Interviewer: The target is a DUF4926 domain-containing protein from Streptomycetaceae: MEIGTKVRAITALGGGLRQEVPENAEGWVVAKLFGGDIEVAFTLPGLLGGTRTVNVPVDPIHVAPL

The starting antibody Fv, numbered sequentially along each chain, is: VH: QITLKESGPTLVKPTQTLTLTCTVSGFSLTRDKVNWIRQPPGKALEWLGVISTLGEAYYNAAFMSRLTITKDNSKNQVVLTMNNMDPVDTATYYCARGSGSPFPYPVDYWGQGTLVTVSS VL: DIQMTQSPSSLSASVGDRVTITCKASQDIDDYLAWYQQKPGKAPKLLIYDTAFRYTGVPDRFSGSGYGTDFTFTISSLQPEDIATYFCQQDLNSLLTFGQGTKLEIK

Structure prediction before any mutation:
Amino acid sequence: MEIGTKVRAITALGGGLRQEVPENAEGWVVAKLFGGDIEVAFTLPGLLGGTRTVNVPVDPIHVAPL
Amino acid sequence: QITLKESGPTLVKPTQTLTLTCTVSGFSLTRDKVNWIRQPPGKALEWLGVISTLGEAYYNAAFMSRLTITKDNSKNQVVLTMNNMDPVDTATYYCARGSGSPFPYPVDYWGQGTLVTVSS
Amino acid sequence: DIQMTQSPSSLSASVGDRVTITCKASQDIDDYLAWYQQKPGKAPKLLIYDTAFRYTGVPDRFSGSGYGTDFTFTISSLQPEDIATYFCQQDLNSLLTFGQGTKLEIK
Repeated sequence: MEIGTKVRAITALGGGLRQEVPENAEGWVVAKLFGGDIEVAFTLPGLLGGTRTVNVPVDPIHVAPL
Repeated sequence: QITLKESGPTLVKPTQTLTLTCTVSGFSLTRDKVNWIRQPPGKALEWLGVISTLGEAYYNAAFMSRLTITKDNSKNQVVLTMNNMDPVDTATYYCARGSGSPFPYPVDYWGQGTLVTVSS
Repeated sequence: DIQMTQSPSSLSASVGDRVTITCKASQDIDDYLAWYQQKPGKAPKLLIYDTAFRYTGVPDRFSGSGYGTDFTFTISSLQPEDIATYFCQQDLNSLLTFGQGTKLEIK
């Protein structure tokens, strides 16, 4: 999966002490990481409205290209 | 019912190549990663490497010149090959699942381990 | 790369005592930290993941806290079956590093 690919989370990601990313959240691949993971910049709802970007390392199997 | 089991020789001579097979059950190698980790007697755990869900292997730099990790998804097998064994490589070798849920997730299921002795 | 320094190396305590073990990372690992229990002759068993979350079936007396470089593992009331060696482990970017362990004994 190439850098710049638009993707959608096919399951919820994160949780615990880290930022949660809901299923169906959309983002872009911004890096390839050691160990075969990718870093995705997800666009999420902002706390006061608008949007915010959350960068999350994910296994490629948990996202789908758009 | 998730299990991992290491199999292979328990005695290896110096300079020989070690080959260990990890047989997994209760999960798919296309959905979870498998790590190889060893523990010399009385010492700390040492991470050797991982094979990704997509079949790419990544290695601890200290060992990467001697390691190969491969897998066969249909056989539920992950194979570790380590060249040029030395007595300092005497350890219990574990395979362990790297994910029980969406990333990030720590190593959660371990095999029972197999003691490999490297001796003349 | 990332080194995990665990202290103390060994610890002796009585049943019912509160036990605290610390782990320090050589660089910021956010909350990518786990704690394992290993009994003699057995594989490690996952207790705590993501710094503070108990793995399935782990008793409430086990807990963790921290962020960044400084992490703490606590047994609130030590039980006889808790005799083991305890390890911290980080997995930032899928590069696993383990602490040297803390051997816990009952007085």

Designer: The structures and binding effects are computed, not measured, and may be mistaken.

Interviewer: Is binding diminished in the heavy-chain Tyr58→Met / light-chain Thr51→Ile variant?

Designer: Yes, predicted binding is diminished. Tyr58 lies against the target's Phe34, Gly35 and Gly36, whereas methionine misses Gly36. A flat ring may cover this exposed backbone better. Ile51 keeps threonine's contact with target Leu17, but either substitution could be responsible, and neither is kept.

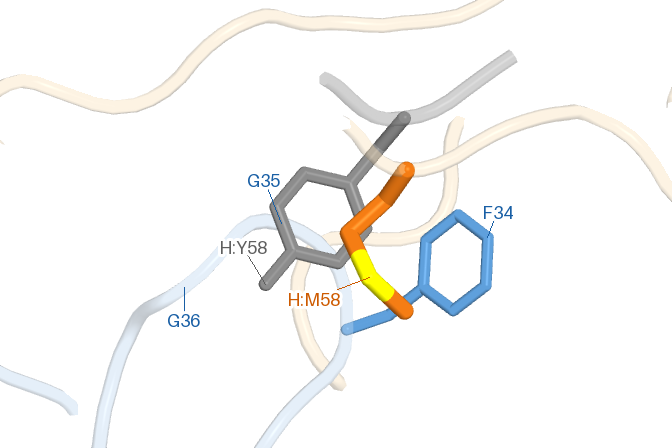
Heavy-chain Tyr58→Met, with the old side chain gray, the new one orange, and target Phe34, Gly35 and Gly36 blue. The close-ups each come from a single predicted structure, whose polar contacts are dashed; some don't hold up in repeat predictions, and the text doesn't count them.

Interviewer: Does heavy-chain Phe103→Leu leave affinity intact?

Designer: Yes, predicted affinity is about the same. In CDR-H3, phenylalanine rests on target Pro57. Leucine finds no lasting partner, while neighbouring Pro102 gains contact with target His62. The ring seems dispensable, but the starting design stays.

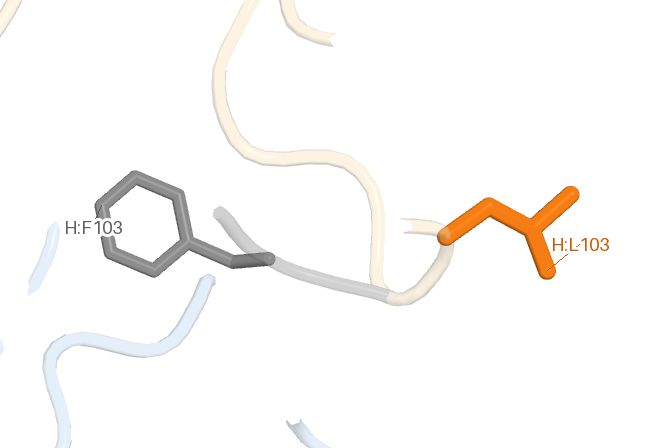
Heavy-chain Phe103→Leu, with the old binder laid onto the new pose.

Interviewer: After heavy-chain Lys33→His / light-chain Tyr32→Trp, does binding go down?

Designer: Yes, predicted binding falls sharply. Lys33 forms a salt bridge with target Asp37, and Tyr32 hydrogen-bonds to target Arg18. The variant cannot be placed reliably, so its contacts are unknown, though mostly neutral histidine would probably replace lysine's charge poorly.

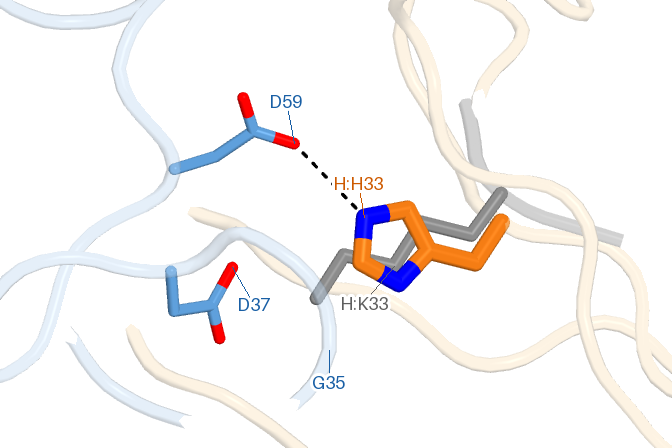
Heavy-chain Lys33→His, with target Gly35, Asp37 and Asp59.

Interviewer: Any binding benefit from light-chain Ser94→Ala?

Designer: Yes, a predicted benefit, making this the best design so far. This CDR-L3 position trades a hydrogen bond to target Asp37 for contact with target Phe34, whose ring plausibly suits a methyl group. Elsewhere, heavy-chain Gly100 and Pro102 engage target His62, while the light chain loses its Tyr32 hydrogen bond and the contact between Phe53 and target Gly16.

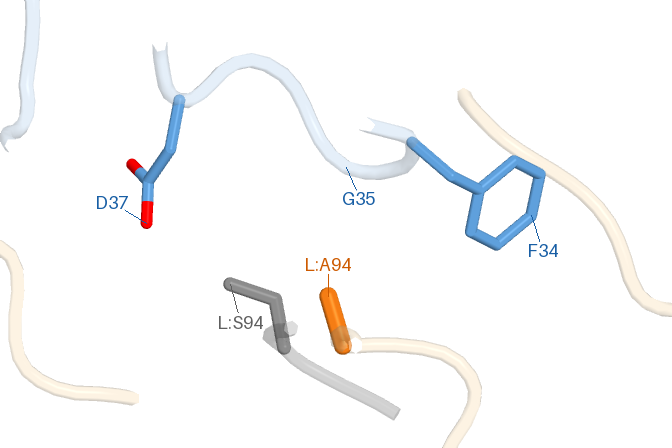
Light-chain Ser94→Ala, with target Phe34, Gly35 and Asp37.

Interviewer: Does heavy-chain Leu54→Thr / light-chain Ala94→Asp weaken or strengthen binding?

Designer: It greatly weakens predicted binding. Leu54 in CDR-H2 covers target Pro60, but threonine only grazes target Ile61. Asp94 leaves target Phe34 and brings a negative charge close to target Asp37. Repulsion and lost hydrophobic contact may both contribute.

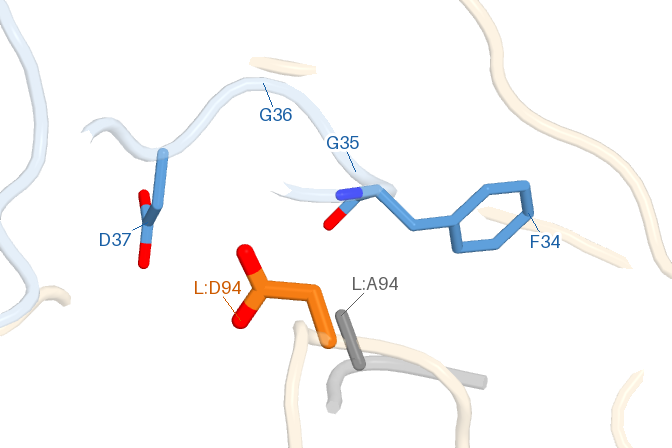
Light-chain Ala94→Asp, with target Phe34, Gly35, Gly36 and Asp37.

Interviewer: Is binding diminished with heavy-chain Tyr58→Leu / Phe103→His?

Designer: Yes, predicted binding is greatly diminished. In the best design so far, Tyr58 covers target Phe34 through Gly36, and Phe103 now meets target Ala12 and Gly14. No dependable arrangement emerges for the variant, so contacts cannot explain the loss.

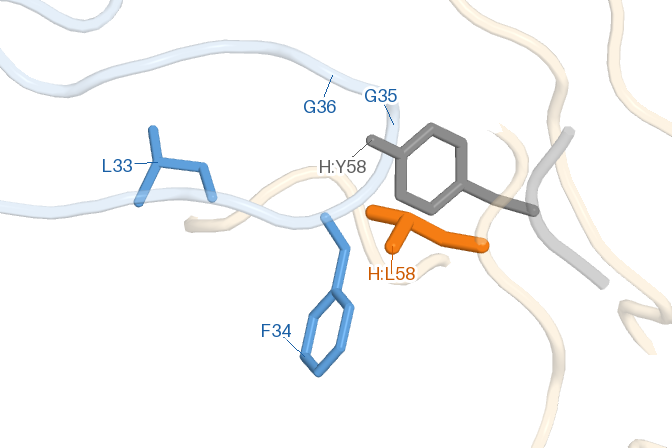
Heavy-chain Tyr58→Leu, with target Leu33, Phe34, Gly35 and Gly36.

Interviewer: Does heavy-chain Lys33→Tyr leave affinity intact?

Designer: No, predicted affinity drops steeply. The variant's placement is uncertain, but this step isolates the CDR-H1 lysine. Tyrosine cannot form its salt bridge with target Asp37, suggesting that the charge pair anchors the interface.

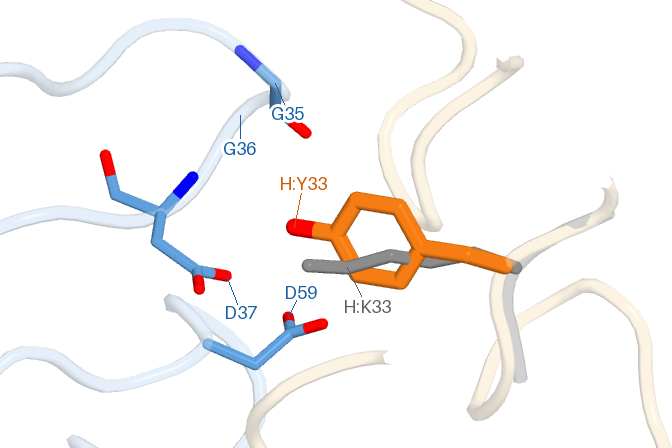
Heavy-chain Lys33→Tyr laid onto the earlier design's pose, with target Gly35, Gly36, Asp37 and Asp59.

Interviewer: After light-chain Asn93→Arg / Ala94→Met, does binding go down?

Designer: Yes, it is predicted to go down. Arg93 reaches target Leu33, where asparagine has no stable contact, and Met94 meets target Asp37 instead of Phe34. CDR-H3 gains contacts too, yet these apparently fail to compensate, perhaps because a long nonpolar side chain suits the aspartate poorly.

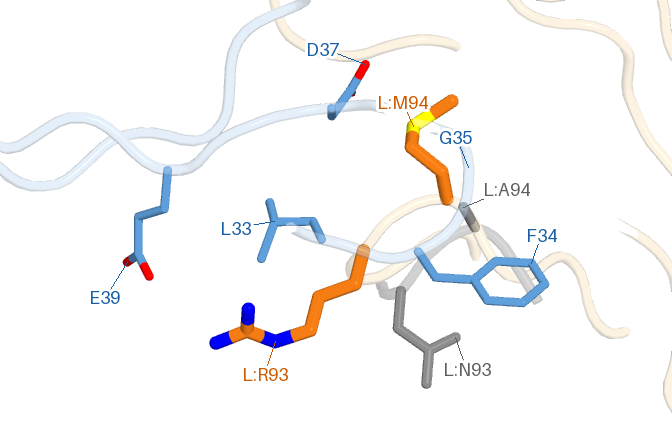
Light-chain Asn93→Arg / Ala94→Met, with target Leu33, Phe34, Gly35, Asp37 and Glu39.

Interviewer: Any binding benefit from heavy-chain Tyr58→Gly / Phe103→Leu?

Designer: None, it is a large predicted liability. Gly58 only brushes the target's Phe34 and Gly35, and Leu103 hardly reaches its Gly14. Since Phe103→Leu alone is neutral in the starting design, losing the tyrosine ring is the likelier cause.

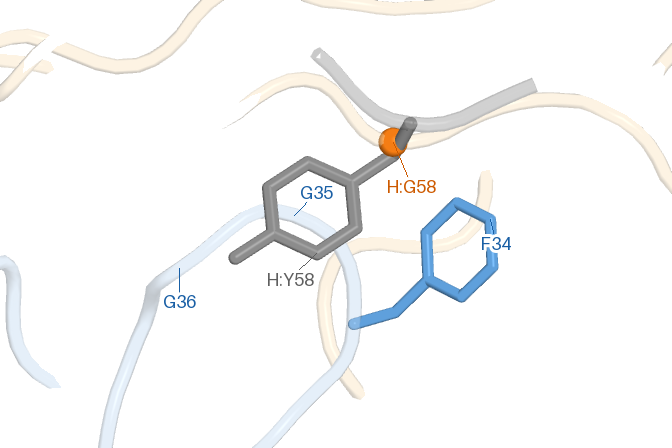
Heavy-chain Tyr58→Gly, with target Phe34, Gly35 and Gly36.

Interviewer: Does light-chain Tyr32→Trp / Asn93→Met weaken or strengthen binding?

Designer: It weakens modelled binding. Tyr32 in CDR-L1 lies against target Arg18, whereas tryptophan sits on target Pro57. Met93 merely skims target Leu33 and Phe34. Aromatic rings pair well with arginine, so giving up that pairing may be the cost.

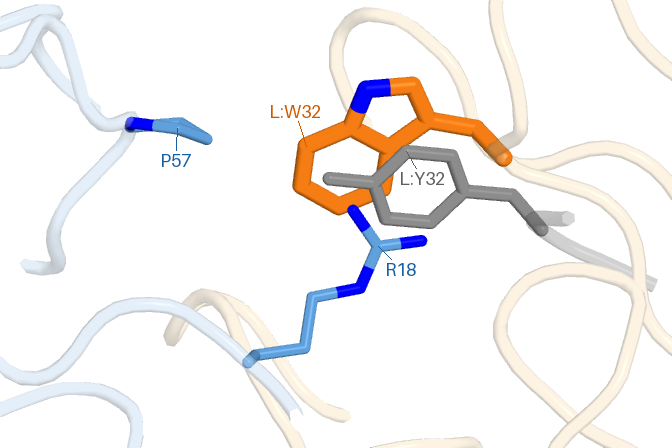
Light-chain Tyr32→Trp, with target Arg18 and Pro57.

Interviewer: Is binding diminished in the light-chain Asp50→Trp / Ala94→Tyr variant?

Designer: Yes, computed binding is diminished. In CDR-L2, tryptophan still touches target Arg18 but loses aspartate's salt bridge to it. Tyr94 makes only glancing contact with target Phe34 and Gly35. Lost charge pairing, excess bulk or both could explain it.

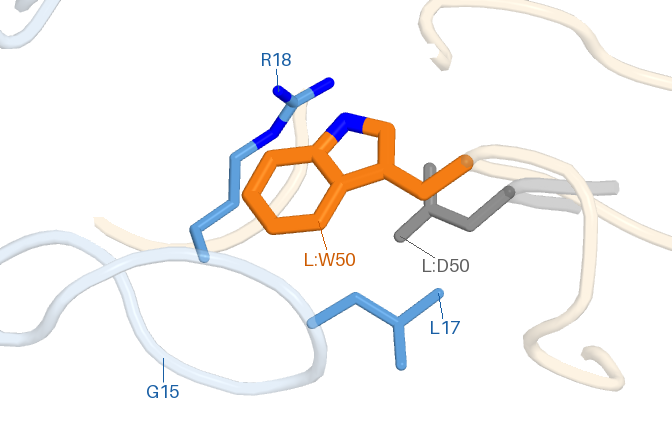
Light-chain Asp50→Trp, with target Gly15, Leu17 and Arg18.

Interviewer: Does heavy-chain Phe103→Gln leave affinity intact?

Designer: Yes, expected affinity is essentially intact. Contacts with target Ala12 and Gly14 disappear, as does the backbone hydrogen bond from heavy-chain Gly100 to target His62. The position again looks tolerant, but the best design so far still carries only light-chain Ser94→Ala.

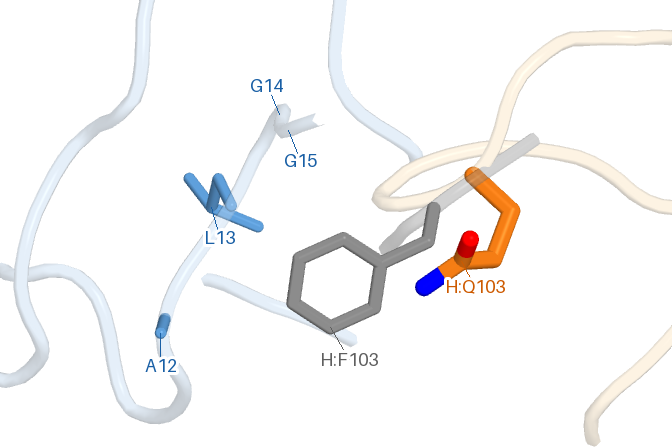
Heavy-chain Phe103→Gln, with target Ala12, Leu13, Gly14 and Gly15.

Interviewer: After heavy-chain Gly100→Ser / light-chain Asp31→Ile, does binding go down?

Designer: No, predicted binding goes up instead, and both substitutions carry forward. Ser100 hydrogen-bonds to target Asp59, replacing glycine's backbone bond to target His62. Position 31 gives up a salt bridge with target Arg18 to rest on target Leu17, and light-chain Phe53 regains target Gly16. A hydroxyl suits a carboxylate and isoleucine suits leucine, so either could drive the gain.

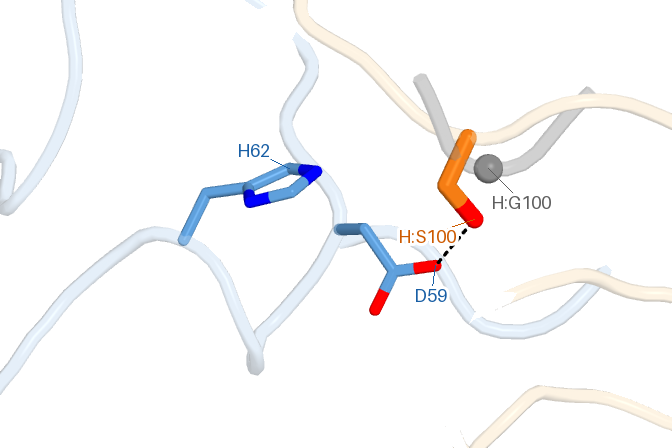
Heavy-chain Gly100→Ser, with target Asp59 and His62.

Interviewer: Any binding benefit from heavy-chain Ser52→Ala / light-chain Asn93→Gly?

Designer: None, it is a predicted liability. Before and after, position 52 just grazes target Gly35 and Gly36, and position 93 grazes target Phe34. The contacts do not explain this result.

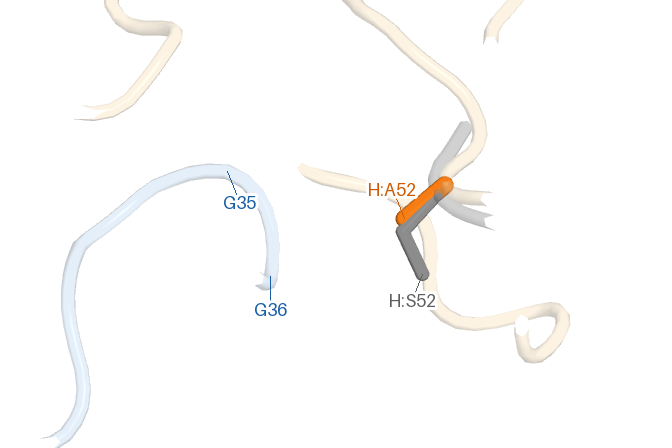
Heavy-chain Ser52→Ala, with target Gly35 and Gly36.

Interviewer: Does heavy-chain Lys33→Gly / light-chain Asn93→Trp weaken or strengthen binding?

Designer: It severely weakens predicted binding, and the modelled complex is too uncertain to read. Glycine cannot replace the salt bridge to target Asp37, which fits the other Lys33 substitutions, although tryptophan's bulk may add to the damage.

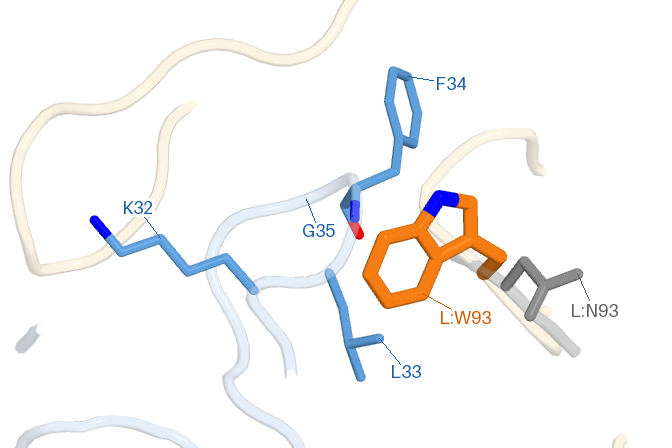
Light-chain Asn93→Trp laid onto the earlier design's pose, with target Lys32, Leu33, Phe34 and Gly35.

Interviewer: Is binding diminished with heavy-chain Pro104→Ala / light-chain Leu95→Arg?

Designer: No, predicted binding is enhanced, and both are kept. Ala104 retains little of proline's contact with target Arg18, while Arg95, like leucine, lies against target Phe34. Arginine's charge may interact favorably with that ring, or alanine may relax CDR-H3, but the contacts do not settle it.

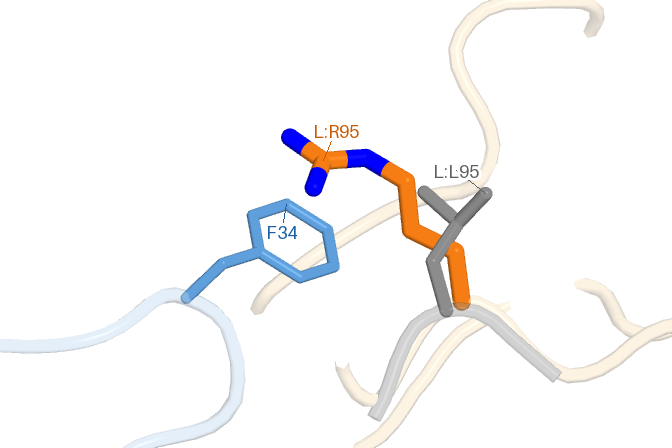
Light-chain Leu95→Arg, with target Phe34.

Interviewer: Which design is best overall?

Designer: The one combining heavy-chain Gly100→Ser / Pro104→Ala with light-chain Asp31→Ile / Ser94→Ala / Leu95→Arg. It has a confidently modelled interface and is predicted to bind far better than the start.

Its sequence is: VH: QITLKESGPTLVKPTQTLTLTCTVSGFSLTRDKVNWIRQPPGKALEWLGVISTLGEAYYNAAFMSRLTITKDNSKNQVVLTMNNMDPVDTATYYCARGSSSPFAYPVDYWGQGTLVTVSS VL: DIQMTQSPSSLSASVGDRVTITCKASQDIDIYLAWYQQKPGKAPKLLIYDTAFRYTGVPDRFSGSGYGTDFTFTISSLQPEDIATYFCQQDLNARLTFGQGTKLEIK

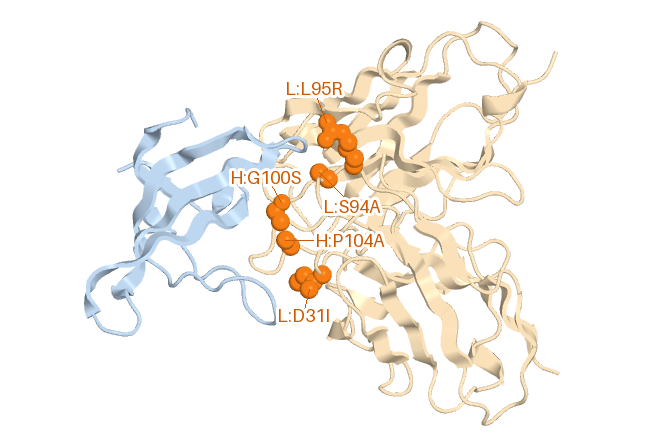
The whole final complex, with the target pale blue, the binder pale orange, and side chains that differ from the start as orange spheres.

Interviewer: What does this target want from a binder?

Designer: The predictions favor polar partners for its aspartates: positively charged heavy-chain Lys33 for target Asp37, and the hydroxyls of heavy-chain Thr53 and Ser100 for target Asp59. Around target Phe34, they favor aromatic heavy-chain Trp47 and Tyr58, with light-chain Arg95 and a small, nonpolar Ala94.

Target Arg18 pairs with the light chain's acidic Asp50 and aromatic Tyr32. Hydrophobic contacts complete the interface, with light-chain Ile31 and Phe53 on target Leu17, heavy-chain Leu54 on target Pro60, and heavy-chain Pro102 on target Thr11, Leu13 and His62. Heavy-chain position 103 appears to tolerate leucine or glutamine.

The predictions argue most clearly against replacing heavy-chain Lys33. They also disfavor removing the heavy-chain Tyr58 ring, putting tryptophan at light-chain 32 or 50, and placing bulk or negative charge at light-chain 94, though those cautions rest on paired substitutions.